# Shaping a minibinder for a Sphingomonas DUF3768 protein

The target was a DUF3768 domain-containing protein from Sphingomonas, possibly a single domain of it: MTADTVSRTEPINTETVSRTARIAALSDRCRHGLDRNARHMITQNLRATLDQNGPVHGLLATSRLVKAIREYQFTADDGPERDFGAFDFDGHRVCFKVDCYEPSMEWGAEDPSDASATVRVMTIMLTSDY

The starting binder was an 83-residue miniprotein: MIAVFEVKGDAIENIFLLDDPEQRERFRRLLERLRGRGARVLYRSSDAKIVWVPDDEGGYLIVKRVDDPDVERLVEEIEVLEQ

Predicted starting complex, target first:
Amino acid sequence: MTADTVSRTEPINTETVSRTARIAALSDRCRHGLDRNARHMITQNLRATLDQNGPVHGLLATSRLVKAIREYQFTADDGPERDFGAFDFDGHRVCFKVDCYEPSMEWGAEDPSDASATVRVMTIMLTSDY
Amino acid sequence: MIAVFEVKGDAIENIFLLDDPEQRERFRRLLERLRGRGARVLYRSSDAKIVWVPDDEGGYLIVKRVDDPDVERLVEEIEVLEQ
Repeated sequence: MTADTVSRTEPINTETVSRTARIAALSDRCRHGLDRNARHMITQNLRATLDQNGPVHGLLATSRLVKAIREYQFTADDGPERDFGAFDFDGHRVCFKVDCYEPSMEWGAEDPSDASATVRVMTIMLTSDY
Repeated sequence: MIAVFEVKGDAIENIFLLDDPEQRERFRRLLERLRGRGARVLYRSSDAKIVWVPDDEGGYLIVKRVDDPDVERLVEEIEVLEQ
């Protein structure tokens, strides 16, 4: 067989691609606040950083940060499940991570693509917290 | 933009924005449950307002920013808490 045959190889894994797409959609719903069972948390270190000019200014900054996370533009360098992103915000390197658990919250979810059997938590943090 | 911070003790347990239909409906149900709990304006300026609504184990911080056009459609719902 020629090298041309290798280049024409069709790496069709439709179930894996479809599963990844379902997980990414659930990540997006969590990030956009459309998942009623999800939680959005902010770490104490990031909170303290944003509060440097007082707690009122910290709350205002946090609201802008949540909006920026909703507007985050994923790139080819980001993972295909769209559950992590990092960017510069107010002079700090921040990130968000969507973790997926069994409903007990004691263990990671066995099937992250099954919305009925999972609970998602988005944690917003300084990258140094990750 | 209206952001709602769900507080338990002194920790933020959840954050949501009111620009999505599901979150707006969740917020309306929350406001009805919290009617009469003693909401207070903690901060007001030309471009922002923060309201605290107490609940049994904590409460809600509601942050309204008037420089976001989408917030204008939801302003009325926040103002009810000041009554």

The site had two adjoining parts. Binder strand 2 paired with the target strand around His40 and ran near the target loop containing Gly33. The other binder strands faced a helical target surface extending from Val56 to Arg70.

None of these binders was made or assayed, and all structures and outcomes are computed. Each design carried one mutation and was compared with the parent sequence, meaning the best found up to that point.

## Strand 2 and the neighboring sheet

The first design, Ile12Glu, was inferior by the score. Isoleucine had rested against target Ile42 and Arg47, whereas glutamate only grazed target His40. A hydrogen bond from binder Gln23 to the target Gly33 backbone also disappeared. A charged side chain was probably a poor substitute for isoleucine's nonpolar shape.

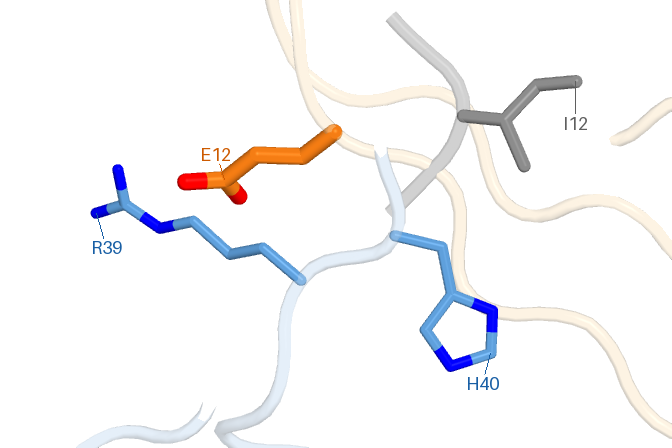
Ile12Glu near target Arg39 and His40, with the old binder laid onto the new pose, the old side chain gray, the new one orange and target residues blue. Here and below, any dashes link polar atoms that lie close in one sampled model; the text counts only contacts that most of the models share.

Asn14His was predicted to boost binding greatly. Asparagine had touched target Arg39 and hydrogen-bonded to the target His40 backbone. Histidine instead lay against target Gly33 and His40 and bonded to the backbone of target Asp35. Its ring offers both a flat surface and polar nitrogens, which may have let it bridge strand and loop. This design became the parent sequence.

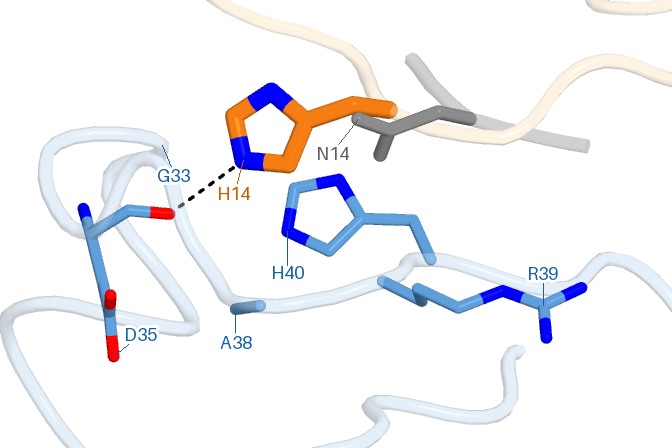
Asn14His with target Gly33, Asp35, Ala38, Arg39 and His40.

With Glu13Val, predicted binding was essentially unchanged, and the mutation was not kept. A salt bridge to target Arg39 gave way to packing against the same residue, while the backbone hydrogen bond to target His40 persisted.

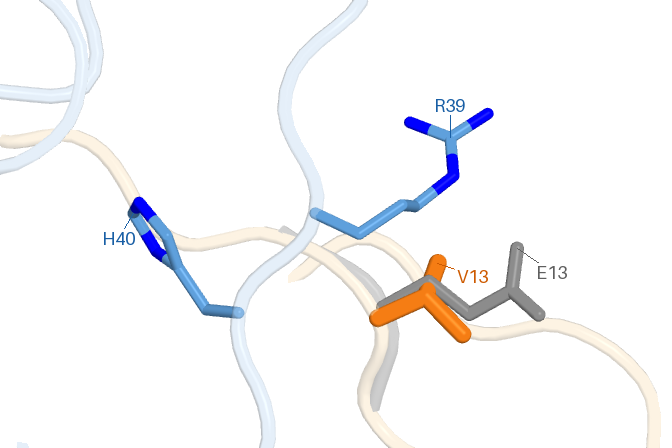
Glu13Val beside target Arg39 and His40.

Leu61Val, on strand 5, was predicted to be neutral and was not adopted. Valine still reached target Leu59, so a smaller nonpolar side chain seemed sufficient. Nearby, binder Phe5 gained contact with target Leu59 and binder Ile50 with target Leu60, and binder Arg65 hydrogen-bonded to target Ser63, all without net benefit.

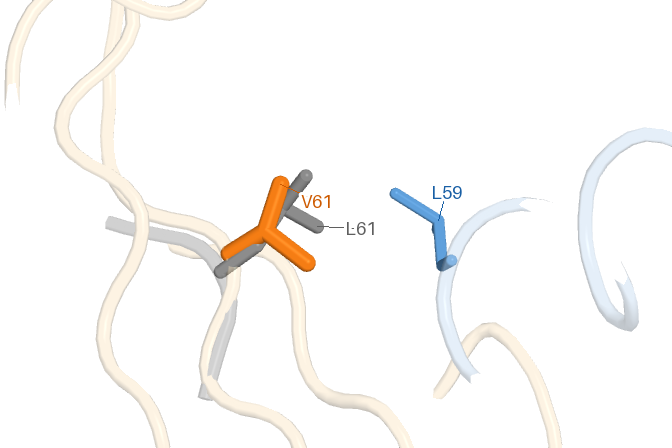
Leu61Val opposite target Leu59.

Glu13Thr left predicted binding about the same, so glutamate stayed. Threonine gave up the salt bridge to target Arg39 but preserved the backbone bond to target His40. Together with the valine result, this suggested that position 13 contributed mainly through strand pairing.

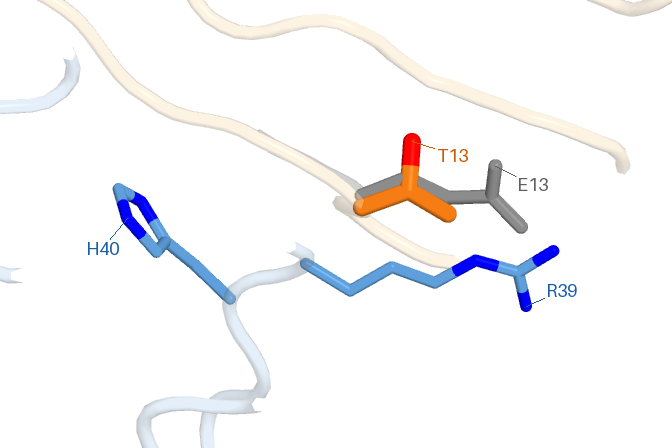
Glu13Thr beside target Arg39 and His40.

## Between the target's strand and helix

The Phe5Leu design was far less likely to bind, by the model. Phenylalanine on strand 1 had covered target Thr62 and Ser63, but leucine scarcely reached Thr62. Contacts shifted elsewhere too: binder His14 left target Gly33 and moved its hydrogen bond from target Asp35 to Ala38. The larger aromatic side chain may have helped seat the sheet against the helix.

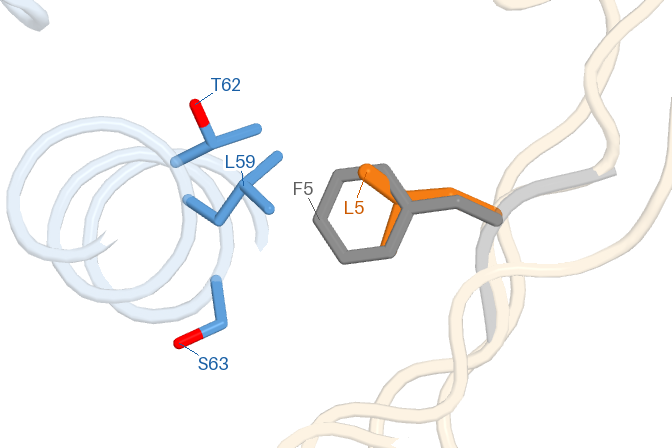
Phe5Leu facing target Leu59, Thr62 and Ser63.

Ile12Leu was predicted to be strongly deleterious. In this parent, isoleucine only brushed target His40 and Arg47, and leucine made similarly faint contact with target His40, Met41 and Ile42. These direct contacts did not explain the drop. However, binder His14 lost target Gly33 and binder Ile50 lost target Val56, hinting that isoleucine, whose beta-branched shape favors strands, helped position its neighbors.

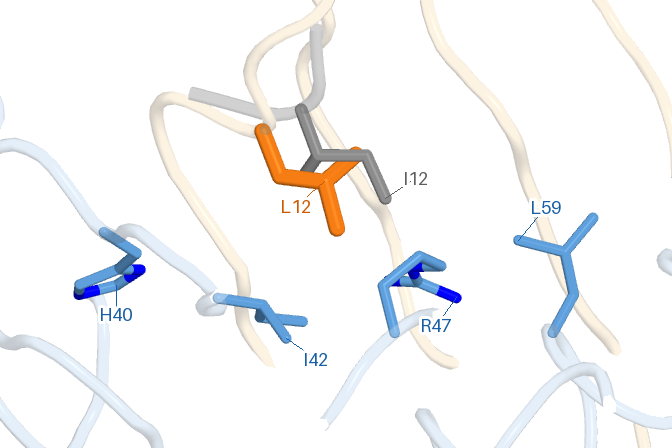
Ile12Leu with target His40, Ile42, Arg47 and Leu59.

Ile15Gln sharply reduced predicted binding. Isoleucine had leaned on target Val66 while its backbone bonded to target His40, but glutamine merely skimmed target Gly33. Binder Glu13 lost its backbone pairing, and binder His14 shifted from the target loop toward target His40 and Val66. A nonpolar anchor here probably kept strand 2 aligned.

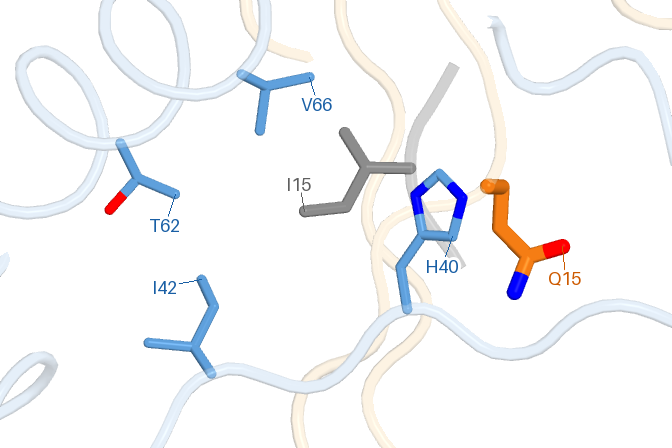
Ile15Gln with target His40, Ile42, Thr62 and Val66.

Met1Gln was predicted to diminish binding. Methionine had lain along target Ser63 and Lys67, whereas glutamine made only glancing contact with those residues and target Arg64. Lysine has a long hydrocarbon stem, which likely suited methionine better than a polar amide.

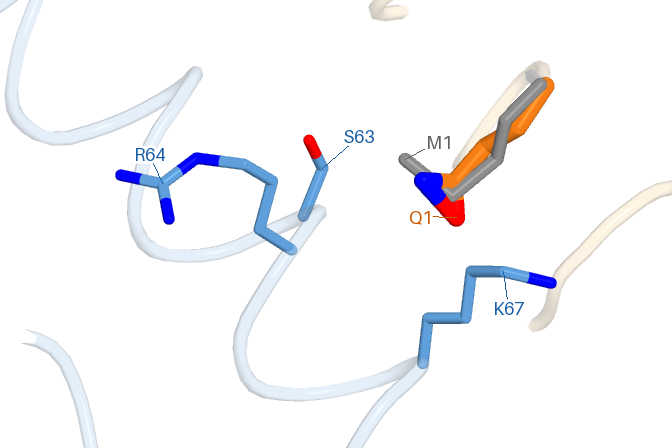
Met1Gln near target Ser63, Arg64 and Lys67.

Ile50Val, on strand 4, was about level with the parent by the score and was not retained. Being shorter, valine loosened the contacts with target Val56 and Leu59, while binder Phe5 traded target Ser63 for Leu59. This patch apparently tolerated a small loss of bulk.

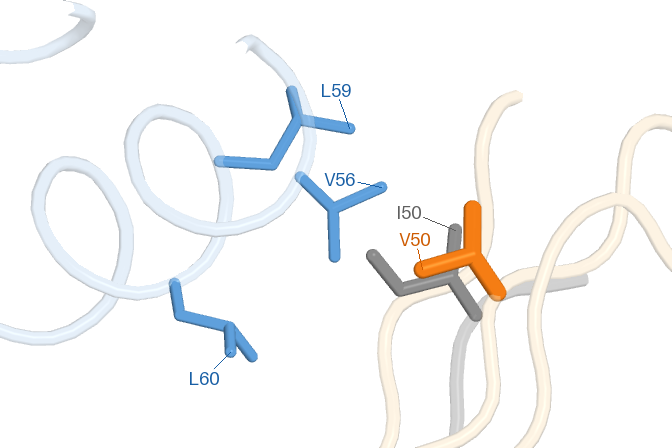
Ile50Val facing target Val56, Leu59 and Leu60.

## The target's Gly33 loop and helical face

Phe16Leu was far inferior by the score. The ring had sat against target Gly33, which leucine hardly touched, and a new contact between binder Ile15 and target His40 did not compensate. Glycine leaves its backbone exposed, a surface that a flat ring may cover especially well.

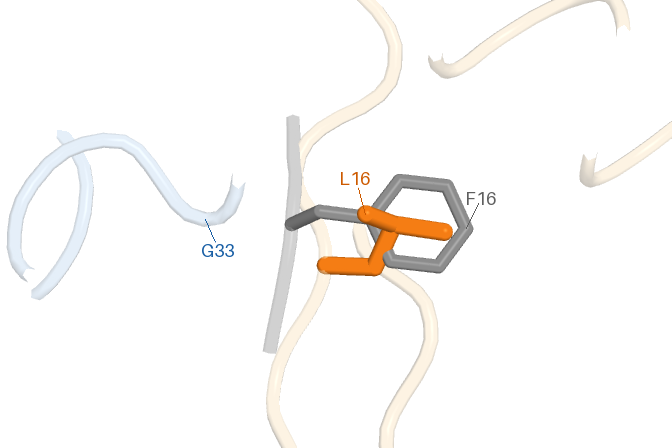
Phe16Leu beside target Gly33.

His14Phe made the design much less likely to bind, by the model. Histidine had contacted target Gly33 and His40 and bonded to the target Asp35 backbone. The mutant could not be placed reliably, leaving no contacts to compare. Phenylalanine lacks histidine's hydrogen-bonding nitrogens, so a ring alone was presumably insufficient.

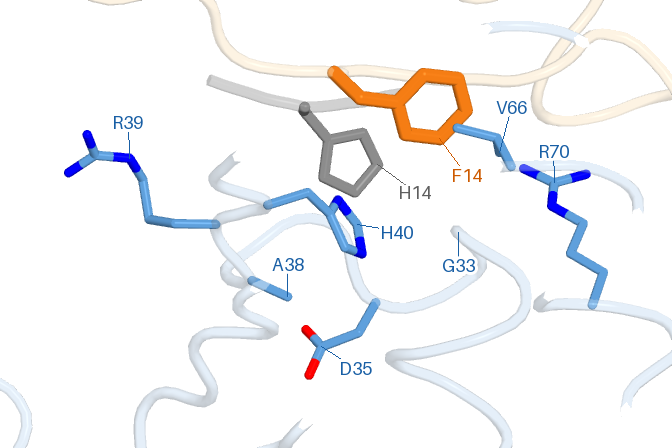
His14Phe with target residues including Gly33, Asp35, Ala38 and His40.

Predicted binding fell steeply with Leu61Lys. Leucine had met target Leu59, but with lysine no trustworthy arrangement of the complex emerged. Since valine had been tolerated, the likely problem was a long, charged side chain facing a nonpolar patch.

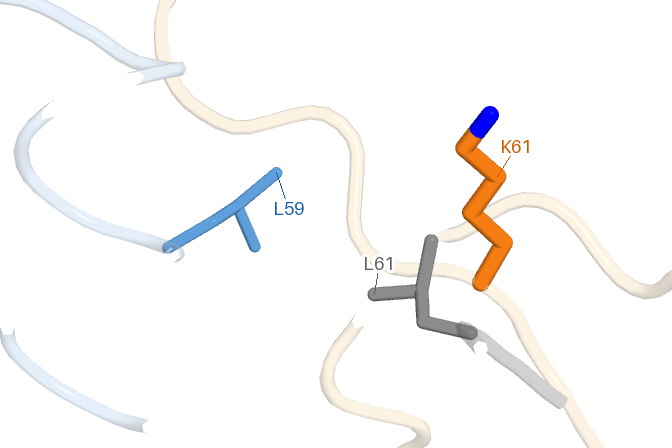
Leu61Lys with target Leu59.

Phe16Ile was predicted to be highly deleterious. Isoleucine lost target Gly33 and only grazed target Arg70. Binder His14 lost its bond to target Asp35, and binder Asp20 its salt bridge to target Arg70, although binder Ile15 and Leu17 gained contacts. Neither aliphatic replacement could stand in for phenylalanine, which strengthened the case for a ring here.

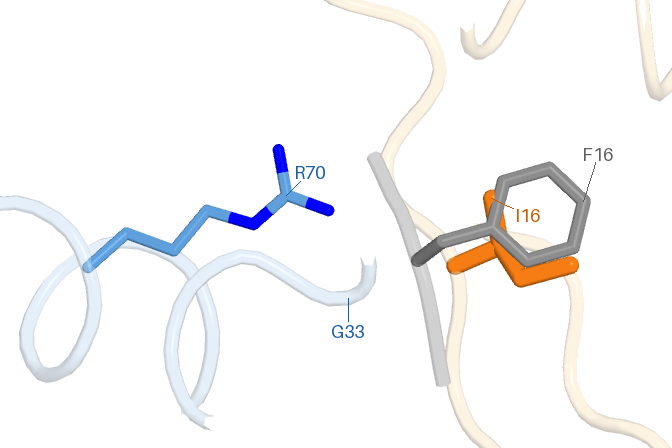
Phe16Ile with target Gly33 and Arg70.

Tyr43Phe, on strand 3, left predicted binding roughly unchanged, and tyrosine was kept. Both rings rested on target Val56, suggesting that the hydroxyl added little.

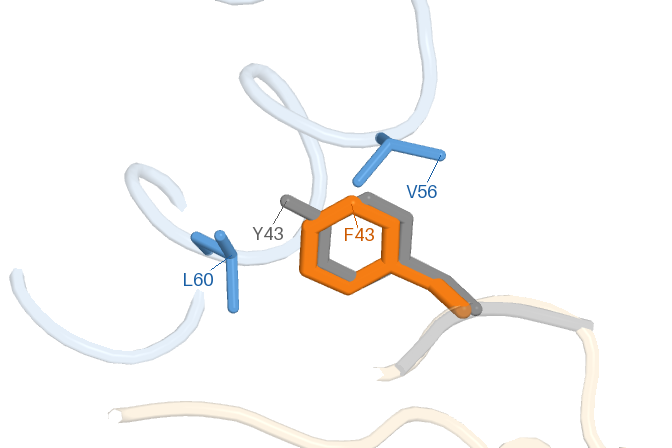
Tyr43Phe near target Val56 and Leu60.

With Leu17Phe, predicted binding improved. Leucine had contacted target Val66, Lys67 and Arg70. Phenylalanine gave up Lys67 but added target His32 and Gly33, so its broader side chain plausibly helped by spanning helix and loop. Binder Phe5 also gained target Val66, while binder Asp20 lost its salt bridge to target Arg70. Binder His14 exchanged target Gly33 for Arg36 and bonded to the backbone of target Ala38 instead of Asp35. This design became the parent sequence.

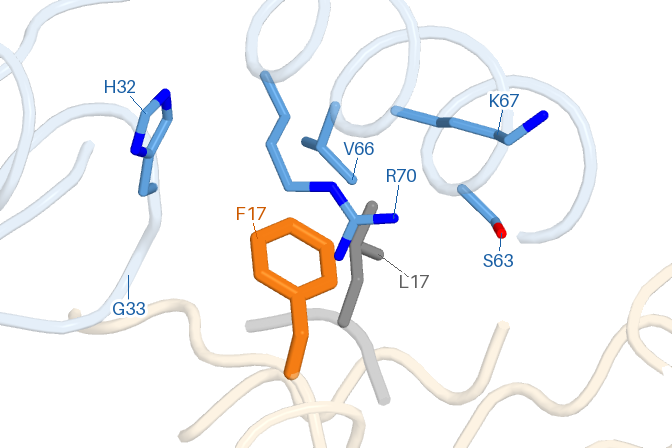
Leu17Phe with target His32, Gly33, Ser63, Val66, Lys67 and Arg70.

Tyr43Lys was predicted to diminish binding severely. Tyrosine had covered target Val56, but the lysine design's placement was too uncertain to interpret. Given that phenylalanine had been accepted, this position probably needed a nonpolar face, which a flexible, charged side chain supplied poorly.

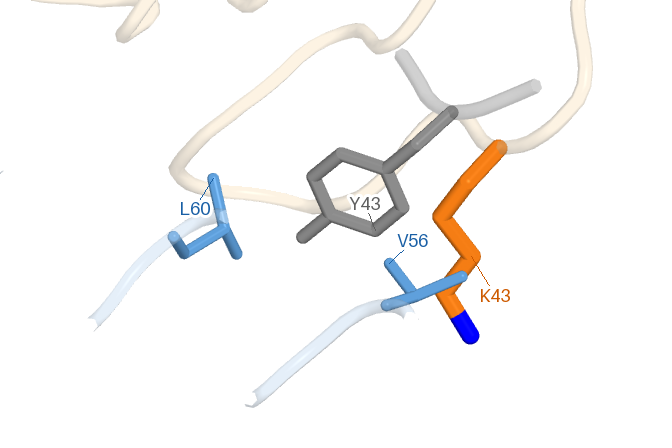
Tyr43Lys with target Val56 and Leu60.

## The whole interface

The best design carried Asn14His and Leu17Phe. It was far superior to the starting binder by the score, and its interface was predicted with confidence.

Its sequence was: MIAVFEVKGDAIEHIFFLDDPEQRERFRRLLERLRGRGARVLYRSSDAKIVWVPDDEGGYLIVKRVDDPDVERLVEEIEVLEQ

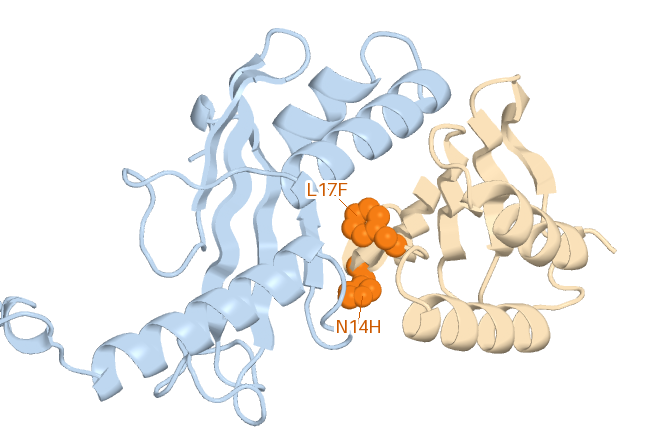
The whole complex, with the target pale blue, the binder pale orange and the Asn14His and Leu17Phe side chains as orange spheres.

Against this target, the predictions favor a binder whose strand 2 pairs with the backbone of target His40 while reaching both loop and helix. On that strand they favor isoleucine at positions 12 and 15, histidine at 14 for packing and hydrogen bonding to the loop backbone, and phenylalanine at 16 and 17 around target Gly33. Position 13 appears permissive as long as its backbone stays paired.

Along the target helix, they favor binder Met1 and Phe5, an aromatic ring at position 43, and aliphatic side chains at 50 and 61, where valine was tolerated. They disfavor charge at binder positions 12, 43 and 61, glutamine at 1 and 15, and phenylalanine at 14. Even conservative changes deserve caution: leucine at 12 and aliphatic replacements for the rings at 5 and 16 preserved hydrophobicity yet greatly reduced predicted binding.